# Side-chain edits in a minibinder for the phosphatase NudJ

The target is the phosphatase NudJ from Pseudomonadota.

Target sequence: MIWTPHVTVAAVAEENGRFLLVEEVVDGRRCFNQPAGHWDPGETLLEAVTRETLEETGHFFRPEYLTGIYHWEYPAKNLTYLRFAFGGHLGTRDTSRALDAGIIGPVWLTPEEMAAREGEMRSVMVQRCMADYRAGQRYPLELLHMV

Starting binder sequence: METEEEKWKRLRRKLSKVFFRNDVDVDLSKVSEMSPDELEELFREYAGKILTGEQLERLMEVLGKYRESSLMFFKKGVEFIEEAMNEKARAFQQ

All structures and binding effects described here come from computational prediction, and none is an experimental measurement.

## D to F at position 23

Changing D to F at position 23, in a binder loop, strengthens the modelled interaction. The aspartate lies against the target's Y74, K77 and L79, with a hydrogen bond to Y81 and a salt bridge to R122. Phenylalanine gives up these polar bonds but packs against all the same residues and also reaches V26 and W72. Hydrogen bonds appear elsewhere too, from the binder's F20 backbone to target R122 and from the binder's Q93 to the target's I104 backbone.

A patch so rich in aromatic and aliphatic side chains probably suits a broad nonpolar ring better than a carboxylate. This variant becomes the template, the best design so far, on which further edits are made and against which they are judged.

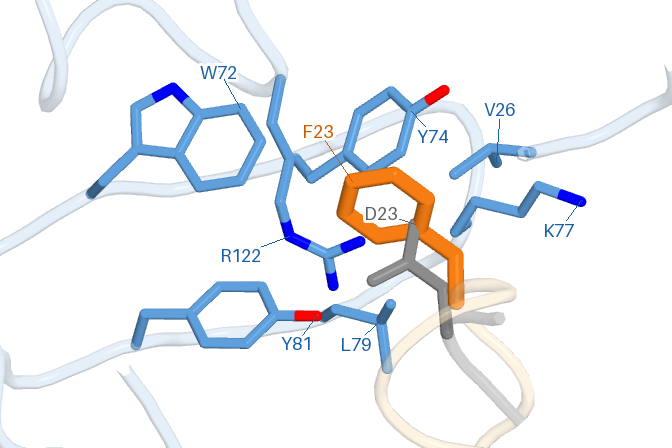
D to F at position 23, with the old side chain in gray, the new one in orange and target residues, including W72, Y74, Y81 and R122, in blue. In every panel, a dashed line is a polar contact in that particular model; the text counts only contacts that most of the models share.

## R to K at position 12

With R to K at position 12, in the binder's first helix, predicted affinity is essentially unchanged. Neither side chain makes lasting contact with the target, and the positive charge is conserved. The template keeps R12.

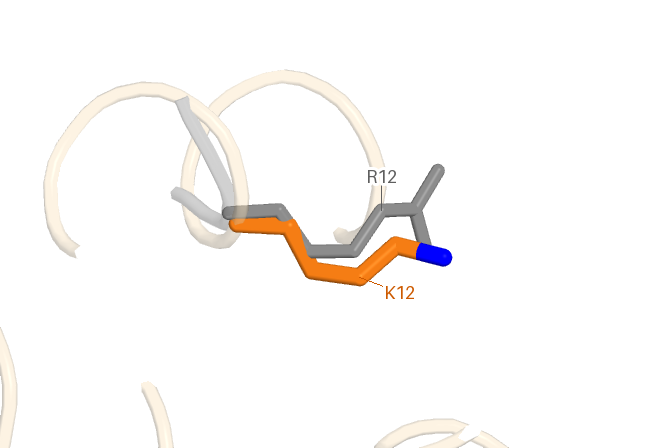
R to K at position 12, with no target residue near enough to be drawn.

## R to A at position 13

The neighboring edit, R to A at position 13, brings a predicted loss. The arginine forms a salt bridge with the target's E55 and packs against R51, despite their like charges. Alanine is too short to keep either contact. The bridge and packing apparently outweigh any repulsion, and R13 stays.

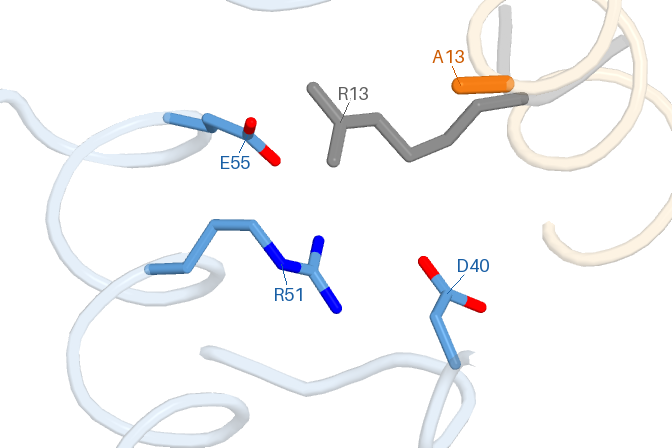
R to A at position 13, beside target D40, R51 and E55.

## F to L at position 23

F to L at position 23 is disfavored by the calculation. Leucine still meets the target's V26, Y74, K77 and L79, but loses W72, Y81 and R122. Nonpolar character alone seems insufficient here, since the smaller, branched side chain cannot cover the surface that the ring spans. F23 is retained.

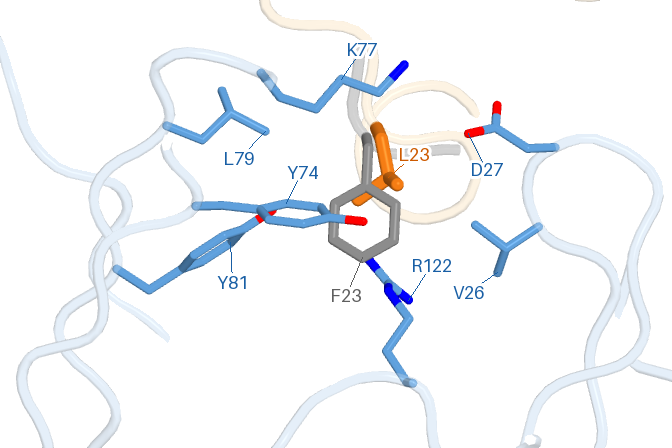
F to L at position 23, among target residues including V26, Y74, L79 and Y81.

## K to Q at position 17

For K to Q at position 17, in the first helix, the predicted loss is large. The lysine forms salt bridges with the target's E52, E55 and D100, although the positive R51 is also close. With glutamine, the calculation finds no reliable binding arrangement, so new contacts cannot be assigned. A neutral amide presumably cannot replace a positive charge among these carboxylates. The template is unchanged.

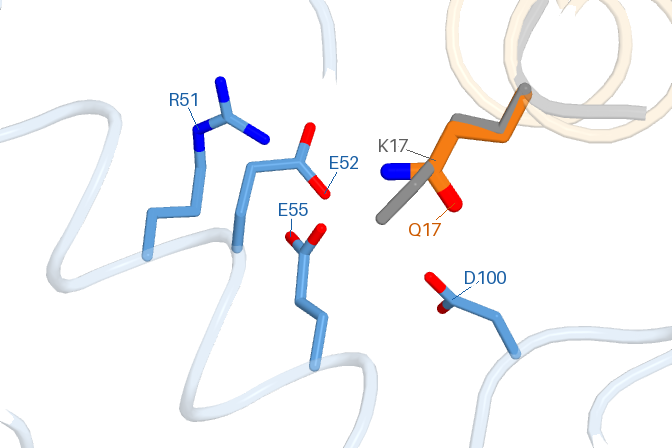
K to Q at position 17, with the variant overlaid on the template's pose near target R51, E52, E55 and D100.

## F to I at position 20

The modelled interaction gets weaker with F to I at position 20, also in the first helix. The phenylalanine rests on the target's T8, G37, H38 and Y81. Isoleucine touches only H38 among these, while the backbone hydrogen bond to R122 persists. Lost packing need not be the cause, as a side chain branched close to the backbone can also sit poorly in a helix. The edit is dropped.

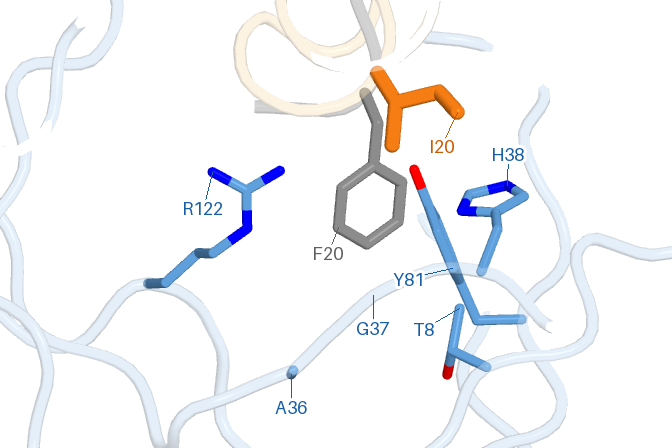
F to I at position 20, near target T8, G37, H38, Y81 and R122.

## A to M at position 89

Predicted affinity is lower after A to M at position 89, in the binder's fourth helix. Alanine fits against the target's G102 and I104, and methionine adds I103. Elsewhere, the binder's R21 gains packing on target E56, but its R13 loses the salt bridge to E55 and its Q93 loses the hydrogen bond to the I104 backbone. The added bulk may shift the binder enough to cost more than it contributes. A89 remains.

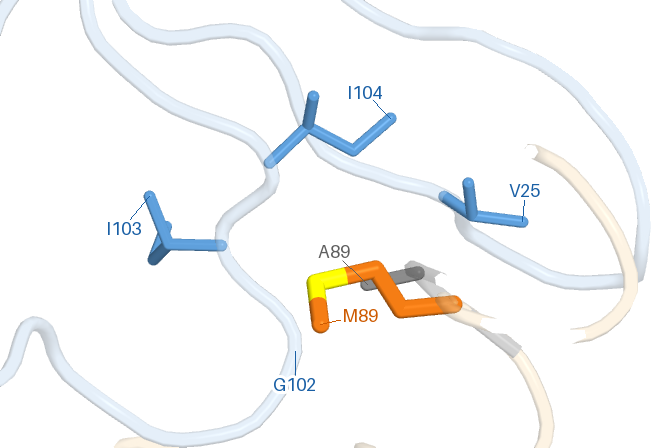
A to M at position 89, next to target V25, G102, I103 and I104.

## R to I at position 21

R to I at position 21, in the first helix, is strongly disfavored by the calculation. The arginine forms salt bridges with the target's E24 and E56, packs on E24 and I103, and donates a hydrogen bond to the A101 backbone. Its own backbone bonds to target R122. The isoleucine variant cannot be placed on the target with confidence, probably because a short hydrocarbon lacks the reach, charge and donors this network needs. R21 is kept.

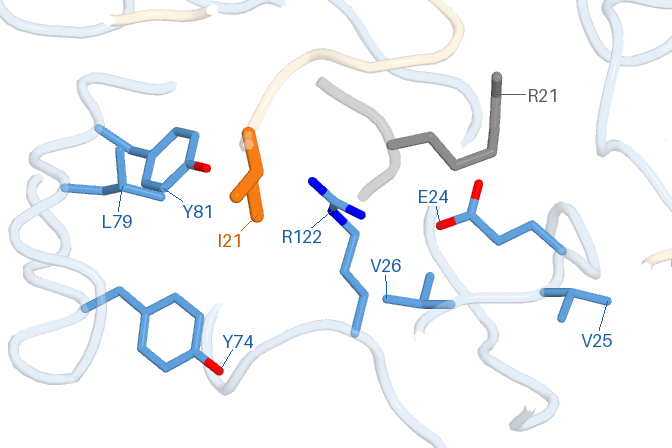
R to I at position 21, with the variant overlaid on the template's pose near target residues including E24, V25 and R122.

## M to S at position 85

A predicted loss follows M to S at position 85, in the fourth helix. Methionine packs against the target's A101, whereas serine only grazes A101 and G102. The binder's A89 also loses contact with target I104, suggesting that the helix sits less snugly on this stretch. The template keeps M85.

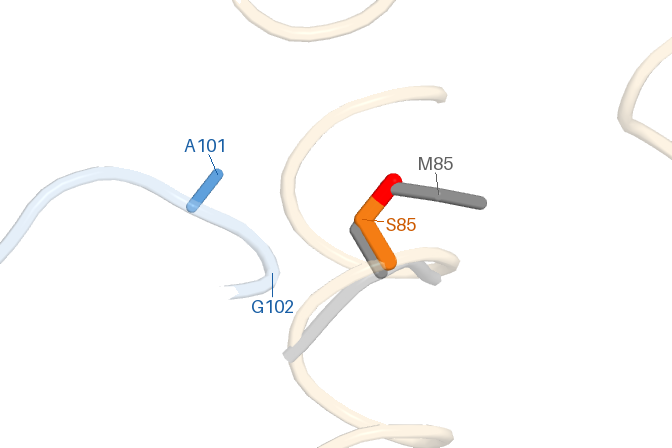
M to S at position 85, beside target A101 and G102.

## F to G at position 92

F to G at position 92, near the end of the fourth helix, weakens the modelled interaction. The ring lies against the target's V25, R29, R30 and I104, while glycine merely brushes V25 and R30. The binder's M85 also loses its packing on target A101, and its A89 loses its packing on I104. The ring seems to hold this helix down, and glycine's flexibility may loosen it further. F92 stays.

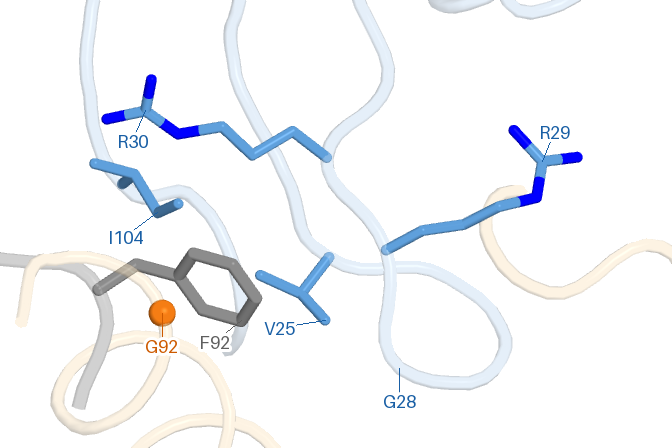
F to G at position 92, near target V25, G28, R29, R30 and I104.

## N to S at position 22

Predicted affinity is much lower with N to S at position 22, at the end of the first helix. The asparagine makes only glancing contact with the target's V25, V26 and D27, yet the serine variant yields no dependable model of the complex. Such light contacts do not explain so large an effect. The edit is discarded.

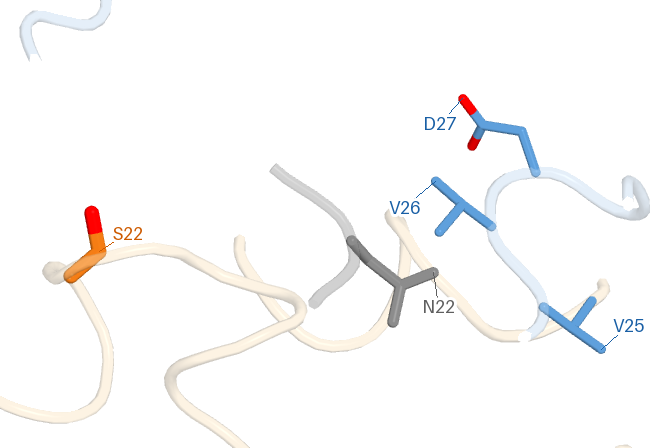
N to S at position 22, with the variant overlaid on the template's pose beside target V25, V26 and D27.

## K to E at position 17

K to E at position 17 produces a large predicted loss. As with glutamine, no trustworthy pose emerges. Glutamate removes the partner of the target's E52, E55 and D100 and would bring another negative charge among them. Both replacements point to a need for positive charge, and K17 remains.

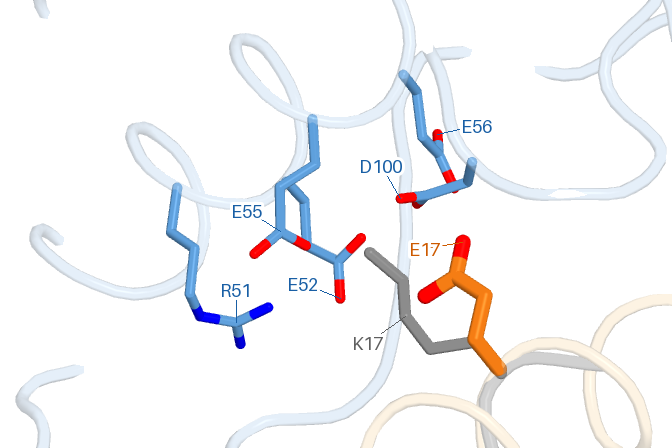
K to E at position 17, with the variant overlaid on the template's pose near target E52, E55, E56 and D100.

## F to H at position 23

The calculation disfavors F to H at position 23. Histidine packs on the target's Y74 and K77 and forms a hydrogen bond with Y81, but loses V26, W72, L79 and R122. A smaller, more polar ring appears to cover too little of the patch, even with the added bond. The template keeps F23.

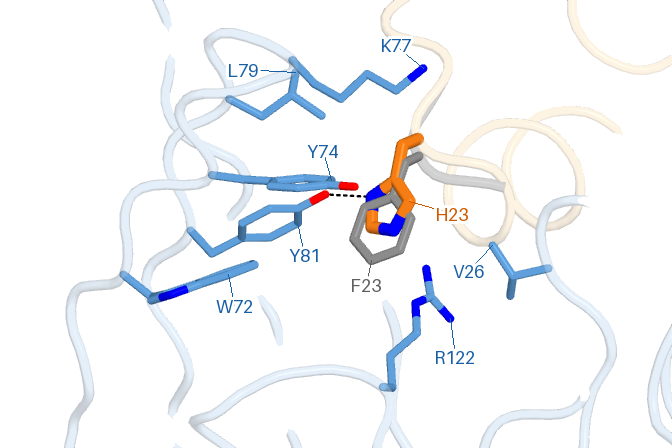
F to H at position 23, among target residues including W72, Y74, K77 and Y81.

## F to S at position 20

F to S at position 20 brings a predicted gain. Serine gives up the ring's packing on the target's T8, G37, H38 and Y81, keeping only the backbone hydrogen bond to R122. No new contact accounts for the result. Since isoleucine also sheds packing but fares worse, a small polar residue may simply fit this site with less strain than either bulky one. This variant, carrying S20 and F23, becomes the template.

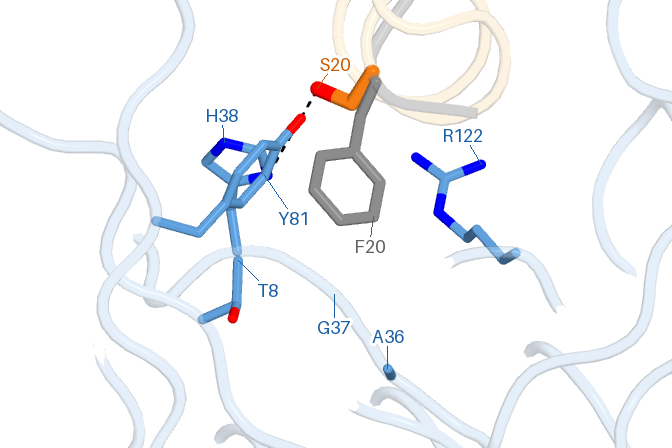
F to S at position 20, near target T8, G37, H38, Y81 and R122.

## F to G at position 92, alongside S20

On the new template, F to G at position 92 makes the modelled interaction much weaker. The ring's packing on the target's V25, G28, R29, R30 and I104 vanishes, and glycine keeps no stable contact.

The effect spreads across the interface. The binder's R21 loses its packing on target E24 and its backbone bond to R122, ending up near that residue's like charge. The binder's F23 leaves W72, and both it and R21 now meet target D27. This rearrangement suggests that F92 helps orient the whole binder, and it is retained.

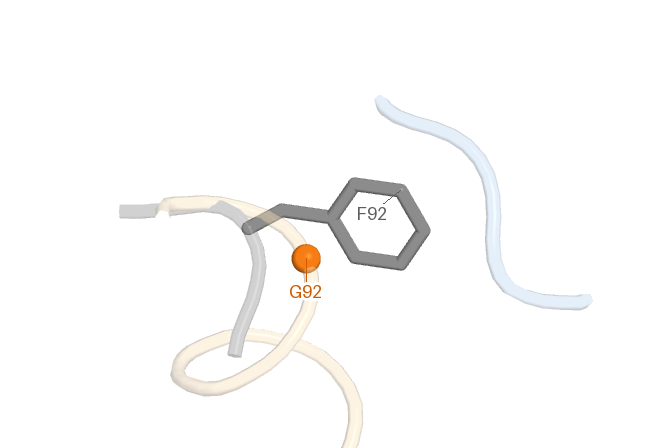
F to G at position 92, with the old binder overlaid on the new pose and no target residue near enough to be drawn.

## F to D at position 23

Restoring the original residue with F to D at position 23 lowers predicted affinity. Aspartate recovers its hydrogen bond to the target's Y81 and salt bridge to R122 but loses V26 and W72. The binder's S20 also loses its backbone bond to R122. The preference for the ring thus holds with either F or S at position 20, and F23 stays.

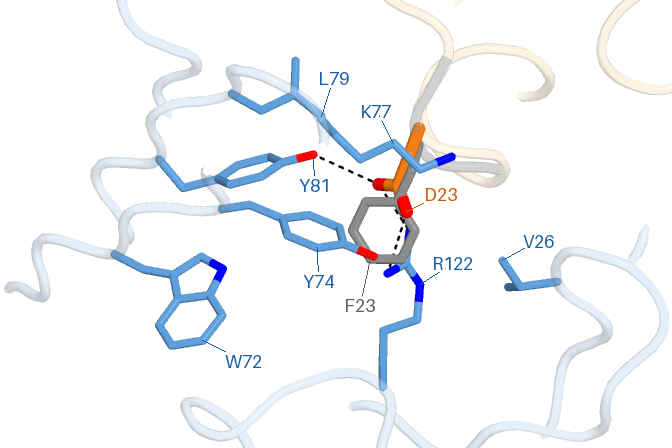
F to D at position 23, among target residues including V26, W72, Y81 and R122.

## N to Q at position 22

N to Q at position 22 is favored by the calculation. In this template, asparagine forms a hydrogen bond with the backbone of target D27. Glutamine keeps that bond and also reaches the V25 backbone, although the binder's M85 loses its packing on target A101. The extra methylene probably lets the amide span this stretch of backbone, a reach that the much shorter serine lacks. The variant becomes the template.

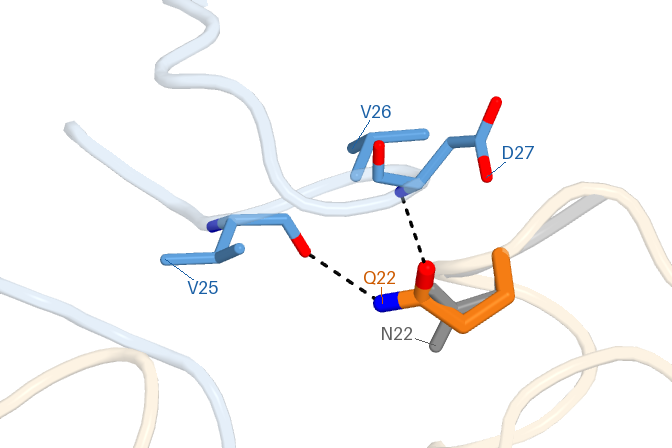
N to Q at position 22, beside target V25, V26 and D27.

## A to D at position 89

With A to D at position 89, the predicted loss is large. Alanine sits against the target's G102 and I104, whereas the aspartate variant has no credible modelled pose. A carboxylate would probably be crowded here and stripped of water without a charged partner. Together with the methionine result, this suggests room for only a small nonpolar residue. The edit is not kept.

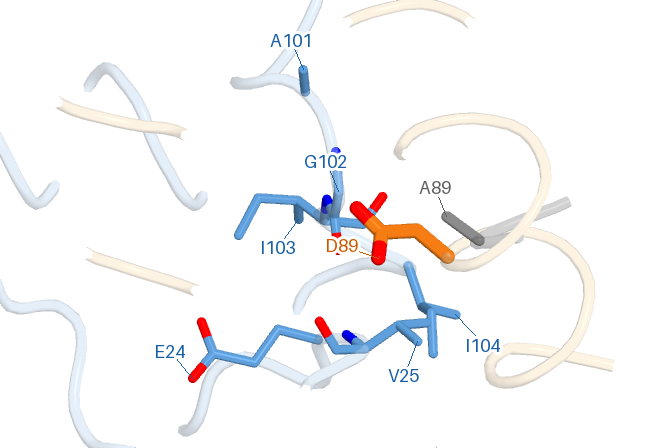
A to D at position 89, with the variant overlaid on the template's pose near target G102, I103 and I104.

## The resulting design

The best design combines D to F at position 23, F to S at position 20 and N to Q at position 22. Its predicted affinity is much higher than that of the starting binder, and its interface is modelled with confidence.

Final binder sequence: METEEEKWKRLRRKLSKVFSRQFVDVDLSKVSEMSPDELEELFREYAGKILTGEQLERLMEVLGKYRESSLMFFKKGVEFIEEAMNEKARAFQQ

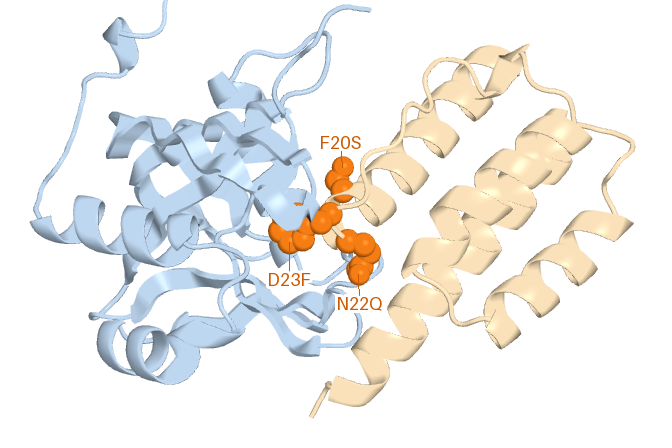
The whole final complex, with the target in pale blue, the binder in pale orange and the side chains that differ from the start as orange spheres.

## What NudJ asks of a binder

The predictions favor positive side chains along the binder's first helix, facing the target's acidic residues. In the final model, R13 pairs with target D40 and E55, K17 with E52, E55 and D100, and R21 with E24, E56 and D100. Losing the charge is especially costly at positions 17 and 21, whereas position 12 accepts either R or K.

Large nonpolar rings are favored at two sites. The binder's F23 covers the target patch around V26, W72, Y74, L79 and Y81 better than L, H or D does, and its F92 anchors the fourth helix against V25, R30 and I104. Along that helix, the calculation prefers methionine to serine at position 85 and a small alanine at position 89. Near the end of the first helix, it favors a small serine at position 20 and a long amide at position 22 that reaches the target's backbone.

The predictions argue against bulk or negative charge at position 89, glycine at 92, serine at 22 and isoleucine at 20. They also show that a larger contact surface is not always favored, since position 20 does best with the side chain that packs least.